# Mutations in an antibody Fv designed against DNA ligase

Target, DNA ligase (possibly a single domain): MKELLEVKKIFDSLASTSSRKEKERILEKYKNNRMFVECLQFLLDSNILTGISKNKICKNLNNTSHNELENIYDMLDYLIKNNTGRNIDVKTIQVFASKDEKLKDFIFNLATKSIKLGITYKTVDKIMPGLII

Starting Fv: VH: QVQLVQSGAEVKKPGASVKVSCKASGYILTFLPIHWVRQAPGQGLEWMGYISLSGFSKKYNEKFRGKATMTSDTSASTAYMELSSLRSDDTAVYYCARDGIGPASFAYWGQGTTVTVSS VL: DIVMTQSPSTLSASVGDRVTITCKASQDIENGLAWYQQKPGKAPKLLISDATNLESGVPSRFSGSGSGTEFTLTISSLQPDDFATYFCQQDLLQPTTFGQGTKLEIK

Folding the sequences together gives this model.
């Protein structure tokens, strides 16, 4: 979770600037951070759909079964596979996000693919060629 | 397209170990899990666990914890499964498999690796 | 673990027949069910995911139905290529589990 908090800060930095040059500098600085790169790829790949909207992720699911996720990589893999927004999937993400209140909103925004970075695919391809197909 | 190619058949004696490989090709490989599924002769399918090619996402079916060890080599796009302390009832075909994007099911399968354990 | 029970265990049929294979889950698995075909010496082949979604390249004579605890695979007009063993799989809750199989044999 501490590594994921550092990744959240990178995403916050990208979102907080409108400068293309500054965004490229951030991408270049963190292009070898594996967790950042995998989260970024998940966010930007239009072929990856999770089926979970902002409304769904906040749904009250008290009596719903869930799977256990140990880390963010488990979540990314889980949502590529389980991409239709079933109640068990939403509950699974809610339980994972509840493990750290500081990361809850970031995890929800990543799971719903609702993070707006203002980055073009061309910009990412310049710094990390072949990341997004 | 995704392809999974497994190592060849193995014949082992009880007490030995064996390491089966599964080489993946195609895009979207590094973070997607490779699953291992066993099928004893004339029997059904049993899920053994998964490992991502990055190695950062891994889970065992508790039935096989301690028997199977899953590893990966990211640069070779290869997942491995090692079976230890082999017994005759470990004789099976061992498949690797991967989910497709979208529907949550095993869309891609390796050809299978036959492991025979005999005295 | 969720137990998947298929019926029948063996089914004899002729080319042109309509056949139905049933899979029951020990608890509600929503639509989290897949169907596979397996021929001797070959890996399983995915036919249907999410209970009803036909995989690309699978003939339209195959269809799936059901939700919750009871699911059905139907072959509307059996072809010679369809004689194989069929497995269901629940993939909702880990560990993912398979039915014991239904062997479809030529009559």
């Amino acid at each position: 979770m501490k590594e994921l908090l550092e990744v959240k800060k990178i995403f916050d930095s990208l979102a907080s600037t409108s400068s293309r040059k500054e965004k490229e500098r951030i991408l270049e600085k963190y292009k070898n951070n594996r967790m950042f790169v995998e989260c970024l790829q998940f966010l930007l790949d239009s072929n990856i759909l999770t089926g979970i909207s902002k409304n769904k992720i906040c749904k009250n699911l008290n009596n719903t079964s869930h799977n256990e996720l140990e880390n963010i990589y488990d979540m990314l893999d889980y949502l590529i596979k389980n991409n239709t927004g079933r109640n068990i999937d939403v509950k699974t993400i809610q339980v994972f996000a509840s493990k750290d209140e500081k990361l809850k909103d970031f995890i929800f925004n990543l799971a719903t693919k609702s993070i707006k970075l203002g980055i073009t695919y061309k910009t990412v391809d310049k710094i990390m060629p072949g990341l997004i197909i | 397209q995704v392809q999974l190619v497994q190592s060849g058949a193995e014949v082992k004696k009880p007490g030995a170990s064996v390491k089966v490989s599964c080489k993946a090709s195609g895009y979207i490989l590094t973070f997607l899990p490779i699953h291992w599924v066993r099928q004893a002769p004339g029997q059904g399918l049993e899920w053994m666990g998964y490992i991502s090619l990055s190695g950062f996402s891994k889970k065992y079916n508790e039935k096989f914890r301690g028997k199977a060890t899953m590893t990966s080599d990211t640069s070779a796009s290869t997942a491995y499964m090692e079976l230890s302390s082999l017994r005759s009832d470990d004789t099976a075909v061992y498949y690797c498999a991967r989910d497709g994007i979208g529907p949550a099911s095993f869309a891609y399968w390796g050809q299978g690796t036959t492991v025979t354990v005999s005295s | 673990d969720i137990v998947m029970t298929q019926s029948p265990s063996t089914l004899s049929a002729s080319v042109g027949d309509r056949v139905t294979i049933t899979c029951k889950a020990s608890q509600d698995i929503e639509n989290g069910l897949a169907w596979y075909q397996q021929k001797p010496g070959k890996a399983p082949k995915l036919l249907i995911s999410d209970a009803t979604n036909l995989e690309s390249g699978v003939p339209s004579r195959f269809s799936g139905s059901g939700s919750g605890t009871e699911f059905t695979l139907t072959i509307s007009s059996l072809q010679p290529d369809d004689f194989a063993t069929y497995f269901c799989q629940q993939d909702l809750l880990q560990p993912t589990t398979f039915g014991q199989g239904t062997k479809l044999e030529i009559k």

Binder residues carry the prefix VH or VL, and residues without a prefix belong to the target. Numbering is sequential along each chain and follows no antibody scheme. Nothing was tested experimentally; all structures and effects on binding were predicted by a model.

The site centred on a helix bearing Tyr73, Asp74, Asp77, Ile80 and Lys81, next to the helical residues Arg34 and Glu38. In the starting design, VH Phe31, VH Leu32 and VH Ile101 gathered around Ile80, while VH Ser57 hydrogen-bonded to both aspartates. VH Asp99 and VL Asp91 formed salt bridges with Lys81, and CDR-L3 also reached Asn67, Arg86 and Ile88.

Each variant was built on, and compared with, the best design up to that point, called the working design.

## The VH loops and the helical face

With VH L29Y + F56L + A104P, predicted binding was essentially unchanged, and the starting design was kept. VH Tyr29 met Gln41 and hydrogen-bonded to Asp45, whereas the leucine had no stable partner. VH Leu56 preserved the phenylalanine's contacts with Arg34, Asn71 and Tyr73, and VH Pro104 lay against Lys81 as the alanine had.

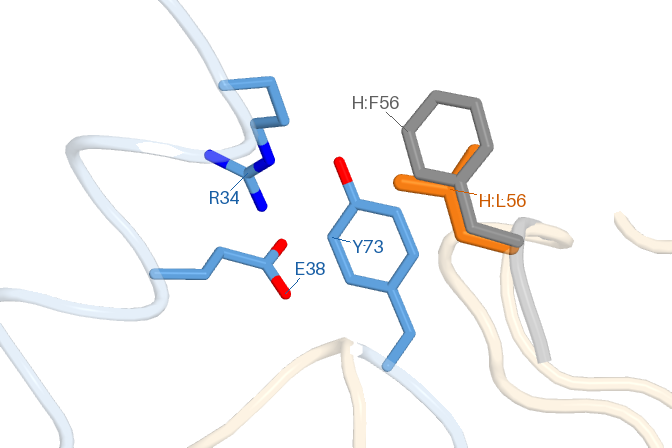
VH F56L is shown with the old side chain in gray, the new one in orange, and target Arg34, Glu38 and Tyr73 in blue. The close-ups each come from a single predicted structure, whose polar contacts are dashed; the text follows the consensus of the predictions, so the two can differ.

The VH G102W variant was expected to be a much weaker binder and was discarded. This CDR-H3 glycine had only grazed Ile80, Lys81 and Asn83, and the tryptophan rested on Asn83. The loop may have needed the small size or backbone freedom of glycine.

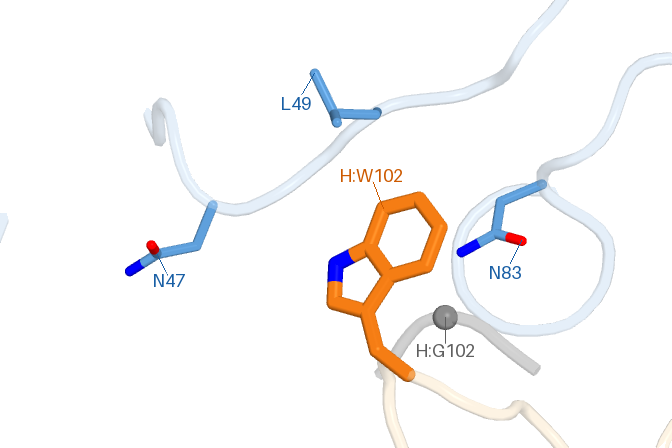
VH G102W is shown with target Asn47, Leu49 and Asn83.

VH G100A improved predicted binding and entered the working design. Neither residue made a lasting contact with the target, so direct interactions did not explain the gain. Alanine allows fewer backbone conformations than glycine and may have steadied CDR-H3.

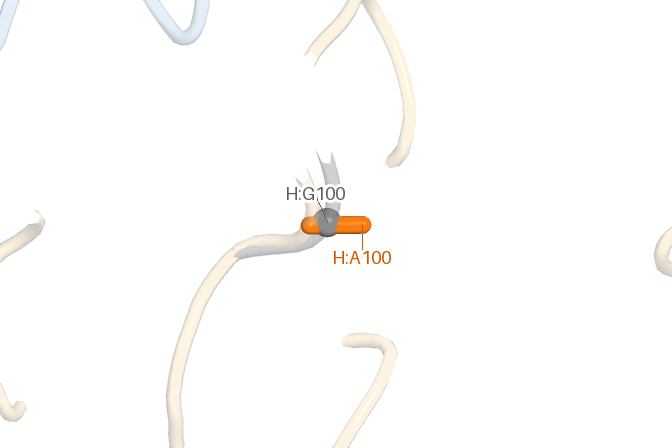
VH G100A is shown with no target residue near enough to draw.

VH L29Y, this time alone, left predicted binding about the same and was not retained. Unlike the leucine, this CDR-H1 tyrosine hydrogen-bonded to Asp45 and touched Ile48, but VH Phe31 lost its contact with Gln41. The gain and loss may have offset each other.

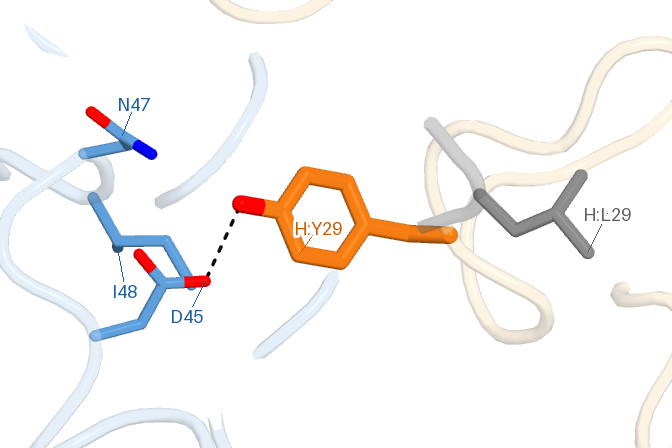
VH L29Y is shown with target Asp45, Asn47 and Ile48.

The VH K58V variant was expected to bind about as well as the working design and was set aside. The CDR-H2 lysine had only skirted Glu70 and Asp74, and the valine remained at the fringe of Asp74, while VH Phe31 gained a contact with Phe42. Despite its acidic neighbours, the lysine's charge apparently contributed little.

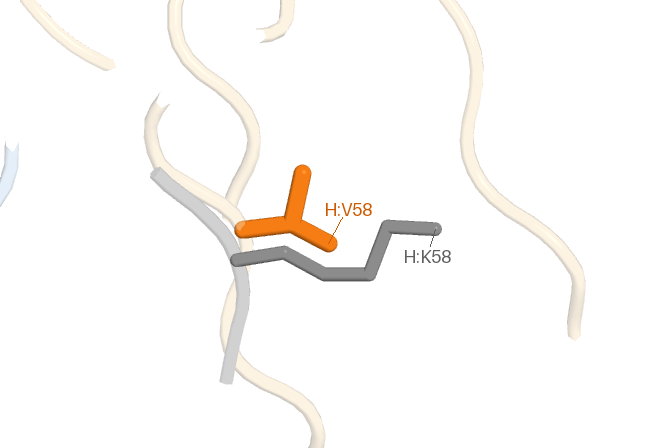
VH K58V is shown without target residues, none being close enough to draw.

For VH L32K, predicted binding was reduced, so the leucine stayed. The mutation traded nonpolar contact with Ile80 for a salt bridge to Asp77. Elsewhere, CDR-H1 gained contacts with Glu38, Gln41 and Asp45, but VH Phe31 left Gln41, and VH Ser57 lost its Tyr73 contact and Asp77 hydrogen bond. The lysine may have uncovered a hydrophobic patch while competing for an aspartate that already had a partner.

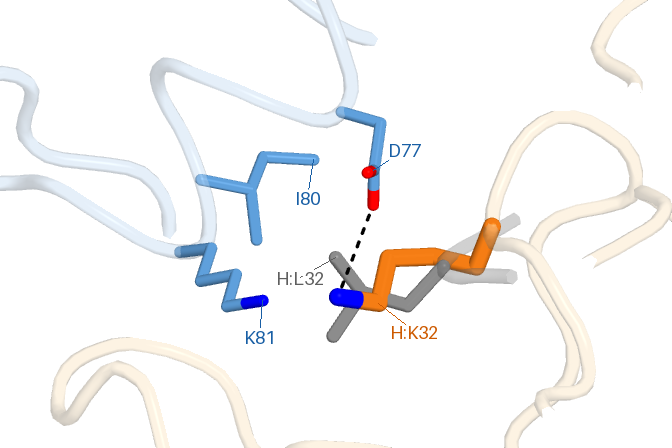
VH L32K is shown with target Asp77, Ile80 and Lys81.

VH P33Y greatly reduced predicted binding and was dropped. The proline had sat against Asp77, whereas the variant could not be placed reliably on the target. A bulky ring may not have fitted there, or CDR-H1 may have depended on proline's rigidity.

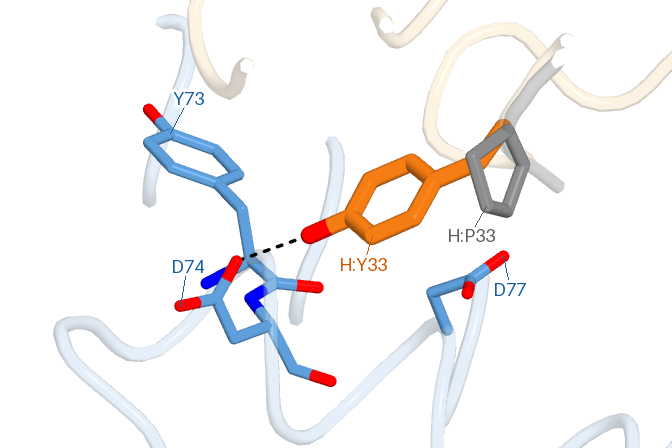
VH P33Y is shown with target Tyr73, Asp74 and Asp77.

## The surroundings of Ile80 and Lys81

The variant VH S54Y + VL D91N + VL L92V was expected to be a weaker binder and was not kept. VH Tyr54, like the serine, hardly reached Arg34 and Glu38, and VL Val92 preserved the leucine's contacts. VL Asn91 lost the salt bridge to Lys81. Elsewhere, VH Ala104 engaged Lys81 and VL Gln27 bonded to Ser65, while VH Phe56 lost its backbone bond to Asn71. The missing charge was a plausible cause, but no variant isolated it.

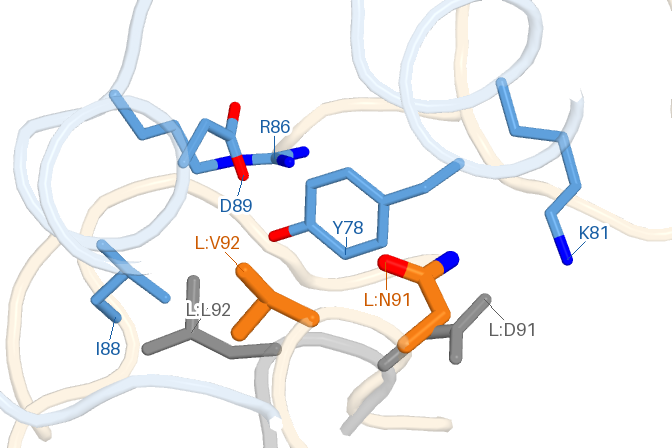
VL D91N + L92V is shown with target Tyr78, Lys81, Arg86, Ile88 and Asp89.

With VH Y27I + D99Q + P103T, predicted binding was sharply reduced, and the working design stood. VH Tyr27 and VH Pro103 had made only marginal contacts, while VH Asp99 had paired with Lys81. The model gave no dependable arrangement of the complex, leaving the cause unresolved.

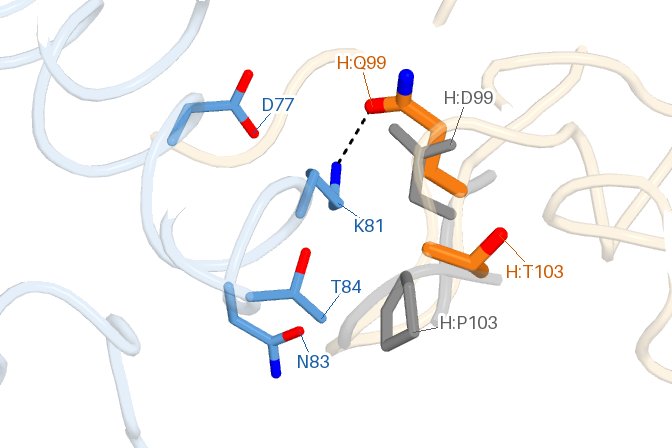
VH D99Q + P103T is shown with target Asp77, Lys81, Asn83 and Thr84.

The VH Y27D + S57G + D99E variant was expected to be a far weaker binder and was rejected. Its position on the target was too uncertain to assign new contacts. Glycine removed the VH Ser57 hydroxyl beside Asp74 and Asp77, glutamate lengthened the partner of Lys81, and VH Asp27 added negative charge near a site rich in acids. Any of these could have contributed.

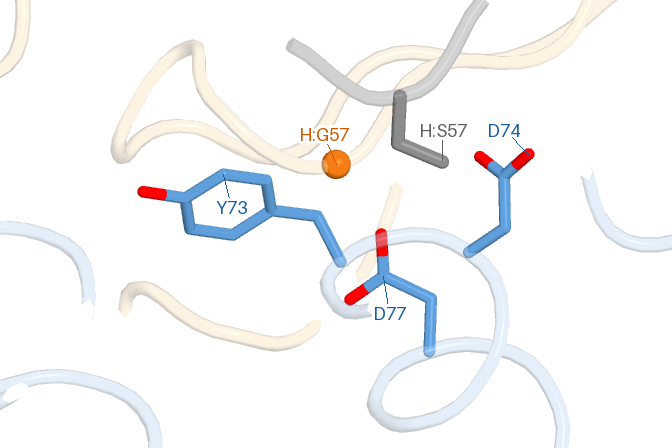
VH S57G is shown with target Tyr73, Asp74 and Asp77.

The VH I101P variant was expected to be a stronger binder and became the working design. The proline touched Ile80 less than the isoleucine had. However, hydrogen bonds appeared from VH Thr30 to Gln41 and from VH Tyr50 to Asp74, and VH Phe31 met Phe42. A stiffer CDR-H3 may have helped seat the neighbouring loops.

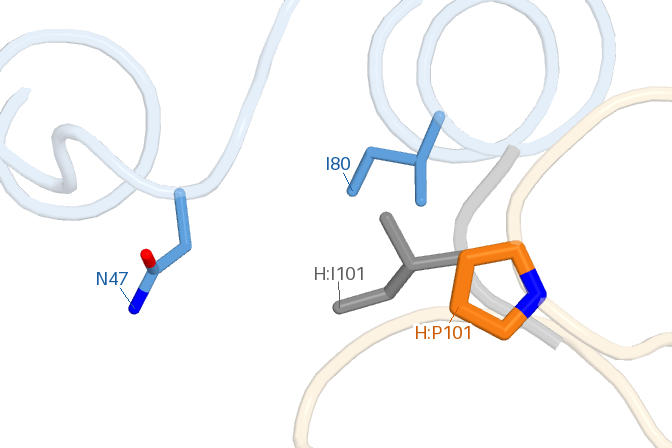
VH I101P is shown with target Asn47 and Ile80.

## The VL loops at Arg86 and Ile88

VL L93Q reduced predicted binding and was not carried forward. Both side chains lay against Ile88, but the bond from VH Thr30 to Gln41 disappeared. A polar amide was probably a poorer partner than leucine for the hydrocarbon side chain of Ile88.

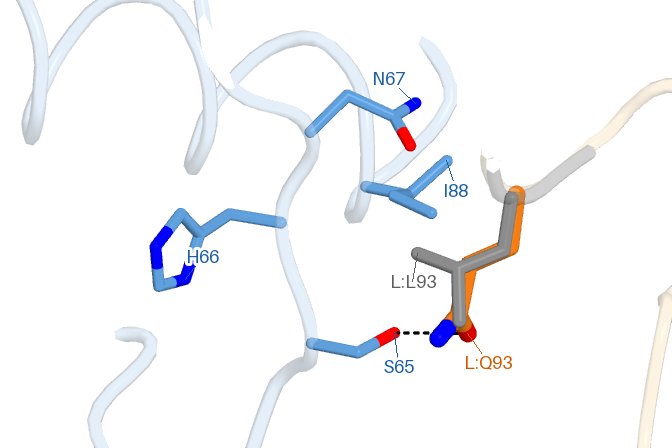
VL L93Q is shown with target Ser65, His66, Asn67 and Ile88.

With VL G32Q, the Fv was expected to be a weaker binder, and the glycine was retained. The CDR-L1 glutamine lay along Arg86 and hydrogen-bonded to it, where glycine had scarcely made contact, and CDR-H3 gained backbone bonds to Lys81. Meanwhile, VH Thr30 lost its bond to Gln41, VH Phe31 its contact with Leu76, and VH Leu32 its backbone bond to Asp77. Added bulk on the VL side may have shifted the Fv at the expense of CDR-H1.

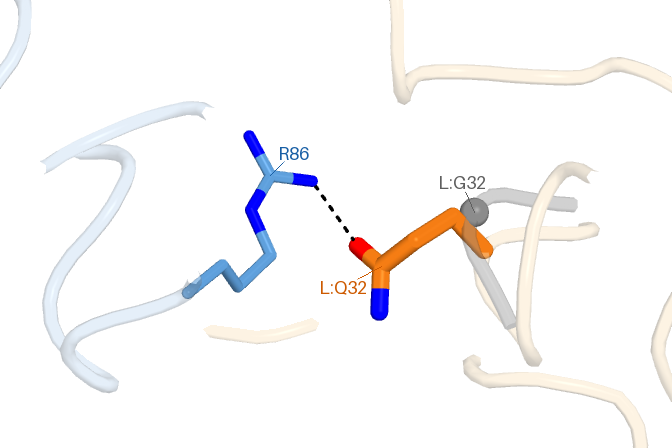
VL G32Q is shown with target Arg86.

## CDR-H2 and CDR-H3

For VH S54Y + K59R + F106E, predicted binding was greatly reduced, and the variant was discarded. VH Tyr54 hydrogen-bonded to Arg34, which the serine had only brushed. VH Arg59 kept the lysine's bond to the Glu68 backbone and added a salt bridge to Asp74, although VH Phe31 lost Leu76. VH residue 106 remained marginal to Lys81. These contacts hardly explained so large a loss. A phenylalanine at the base of CDR-H3 commonly supports VH–VL packing, so a charge there may have disturbed the Fv itself, though this mutation was not tried alone.

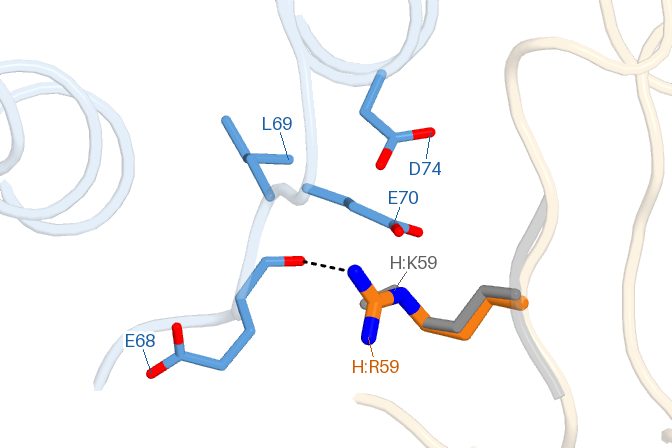
VH K59R is shown with target Glu68, Leu69, Glu70 and Asp74.

With VH S54N + D99T + P103I, predicted binding was improved, and all three mutations were adopted. VH Asn54 made a hydrogen bond to Glu38 that the serine had lacked. VH Thr99 stayed against Lys81 without the salt bridge, and VH Ile103 formed a backbone-to-backbone bond with Lys81, possibly because replacing proline freed an amide NH. VH Tyr27 bonded to Asp45, VH Thr30 switched from Gln41 to Glu38, and VH Phe31 exchanged Gln41 and Ile48 for Tyr73. No single mutation could be credited, but the VH Asp99 salt bridge was dispensable in this combination.

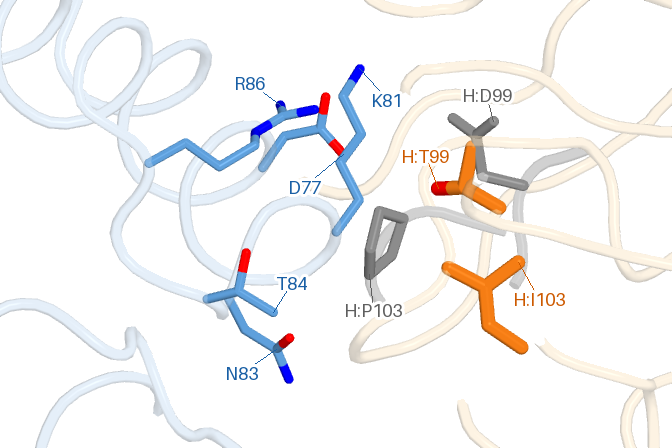
VH D99T + P103I is shown with target Asp77, Lys81, Asn83, Thr84 and Arg86.

## The interface as a whole

The best design carried VH S54N + D99T + G100A + I101P + P103I, with VL unaltered. It was expected to be a much stronger binder than the starting Fv, and its interface was modelled with confidence.

Final Fv: VH: QVQLVQSGAEVKKPGASVKVSCKASGYILTFLPIHWVRQAPGQGLEWMGYISLNGFSKKYNEKFRGKATMTSDTSASTAYMELSSLRSDDTAVYYCARTAPGIASFAYWGQGTTVTVSS VL: DIVMTQSPSTLSASVGDRVTITCKASQDIENGLAWYQQKPGKAPKLLISDATNLESGVPSRFSGSGSGTEFTLTISSLQPDDFATYFCQQDLLQPTTFGQGTKLEIK

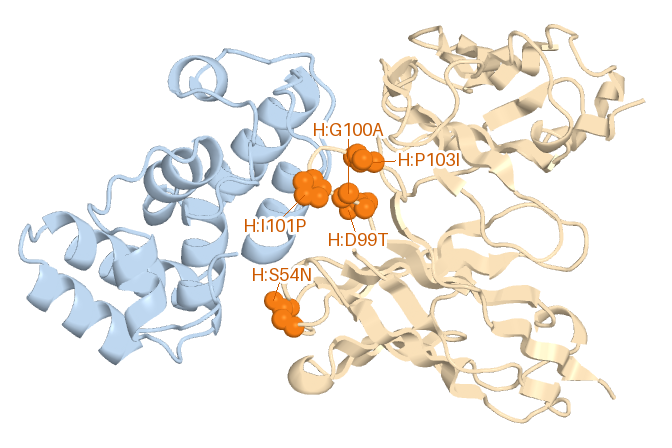
The final complex is shown with the target in pale blue, the binder in pale orange, and side chains that differ from the start as orange spheres.

The predictions favored nonpolar side chains over the target's hydrophobic residues: VH Phe31 on Tyr73, Leu76 and Ile80, VH Phe56 on Tyr73, and VL Leu92 and VL Leu93 on Ile88. Leucine at VH 56 was tolerated in one combination. Neutral hydrogen-bonding groups met the acids, with VH Thr30 and VH Asn54 at Glu38, VH Tyr27 at Asp45, and VH Ser57 at Asp74. On the VL side, the CDR-L3 backbone held Asn67 and VL Asn31 bonded to Arg86.

In CDR-H3, the predictions appeared to favor loop shape over side-chain bulk. Alanine at VH 100 and proline at VH 101 each helped as single mutations, and the final loop bonded through the backbone of VH 102–104 to that of Ile80 and Lys81.

The predictions disfavored large replacements for VH Pro33, VH Gly102 and VL Gly32, and charged or polar replacements for VH Leu32 and VL Leu93. Less certainly, they supported keeping VH Phe106 and VL Asp91. A new salt bridge or hydrogen bond was not enough by itself to improve predicted binding, particularly when existing nonpolar contacts were lost.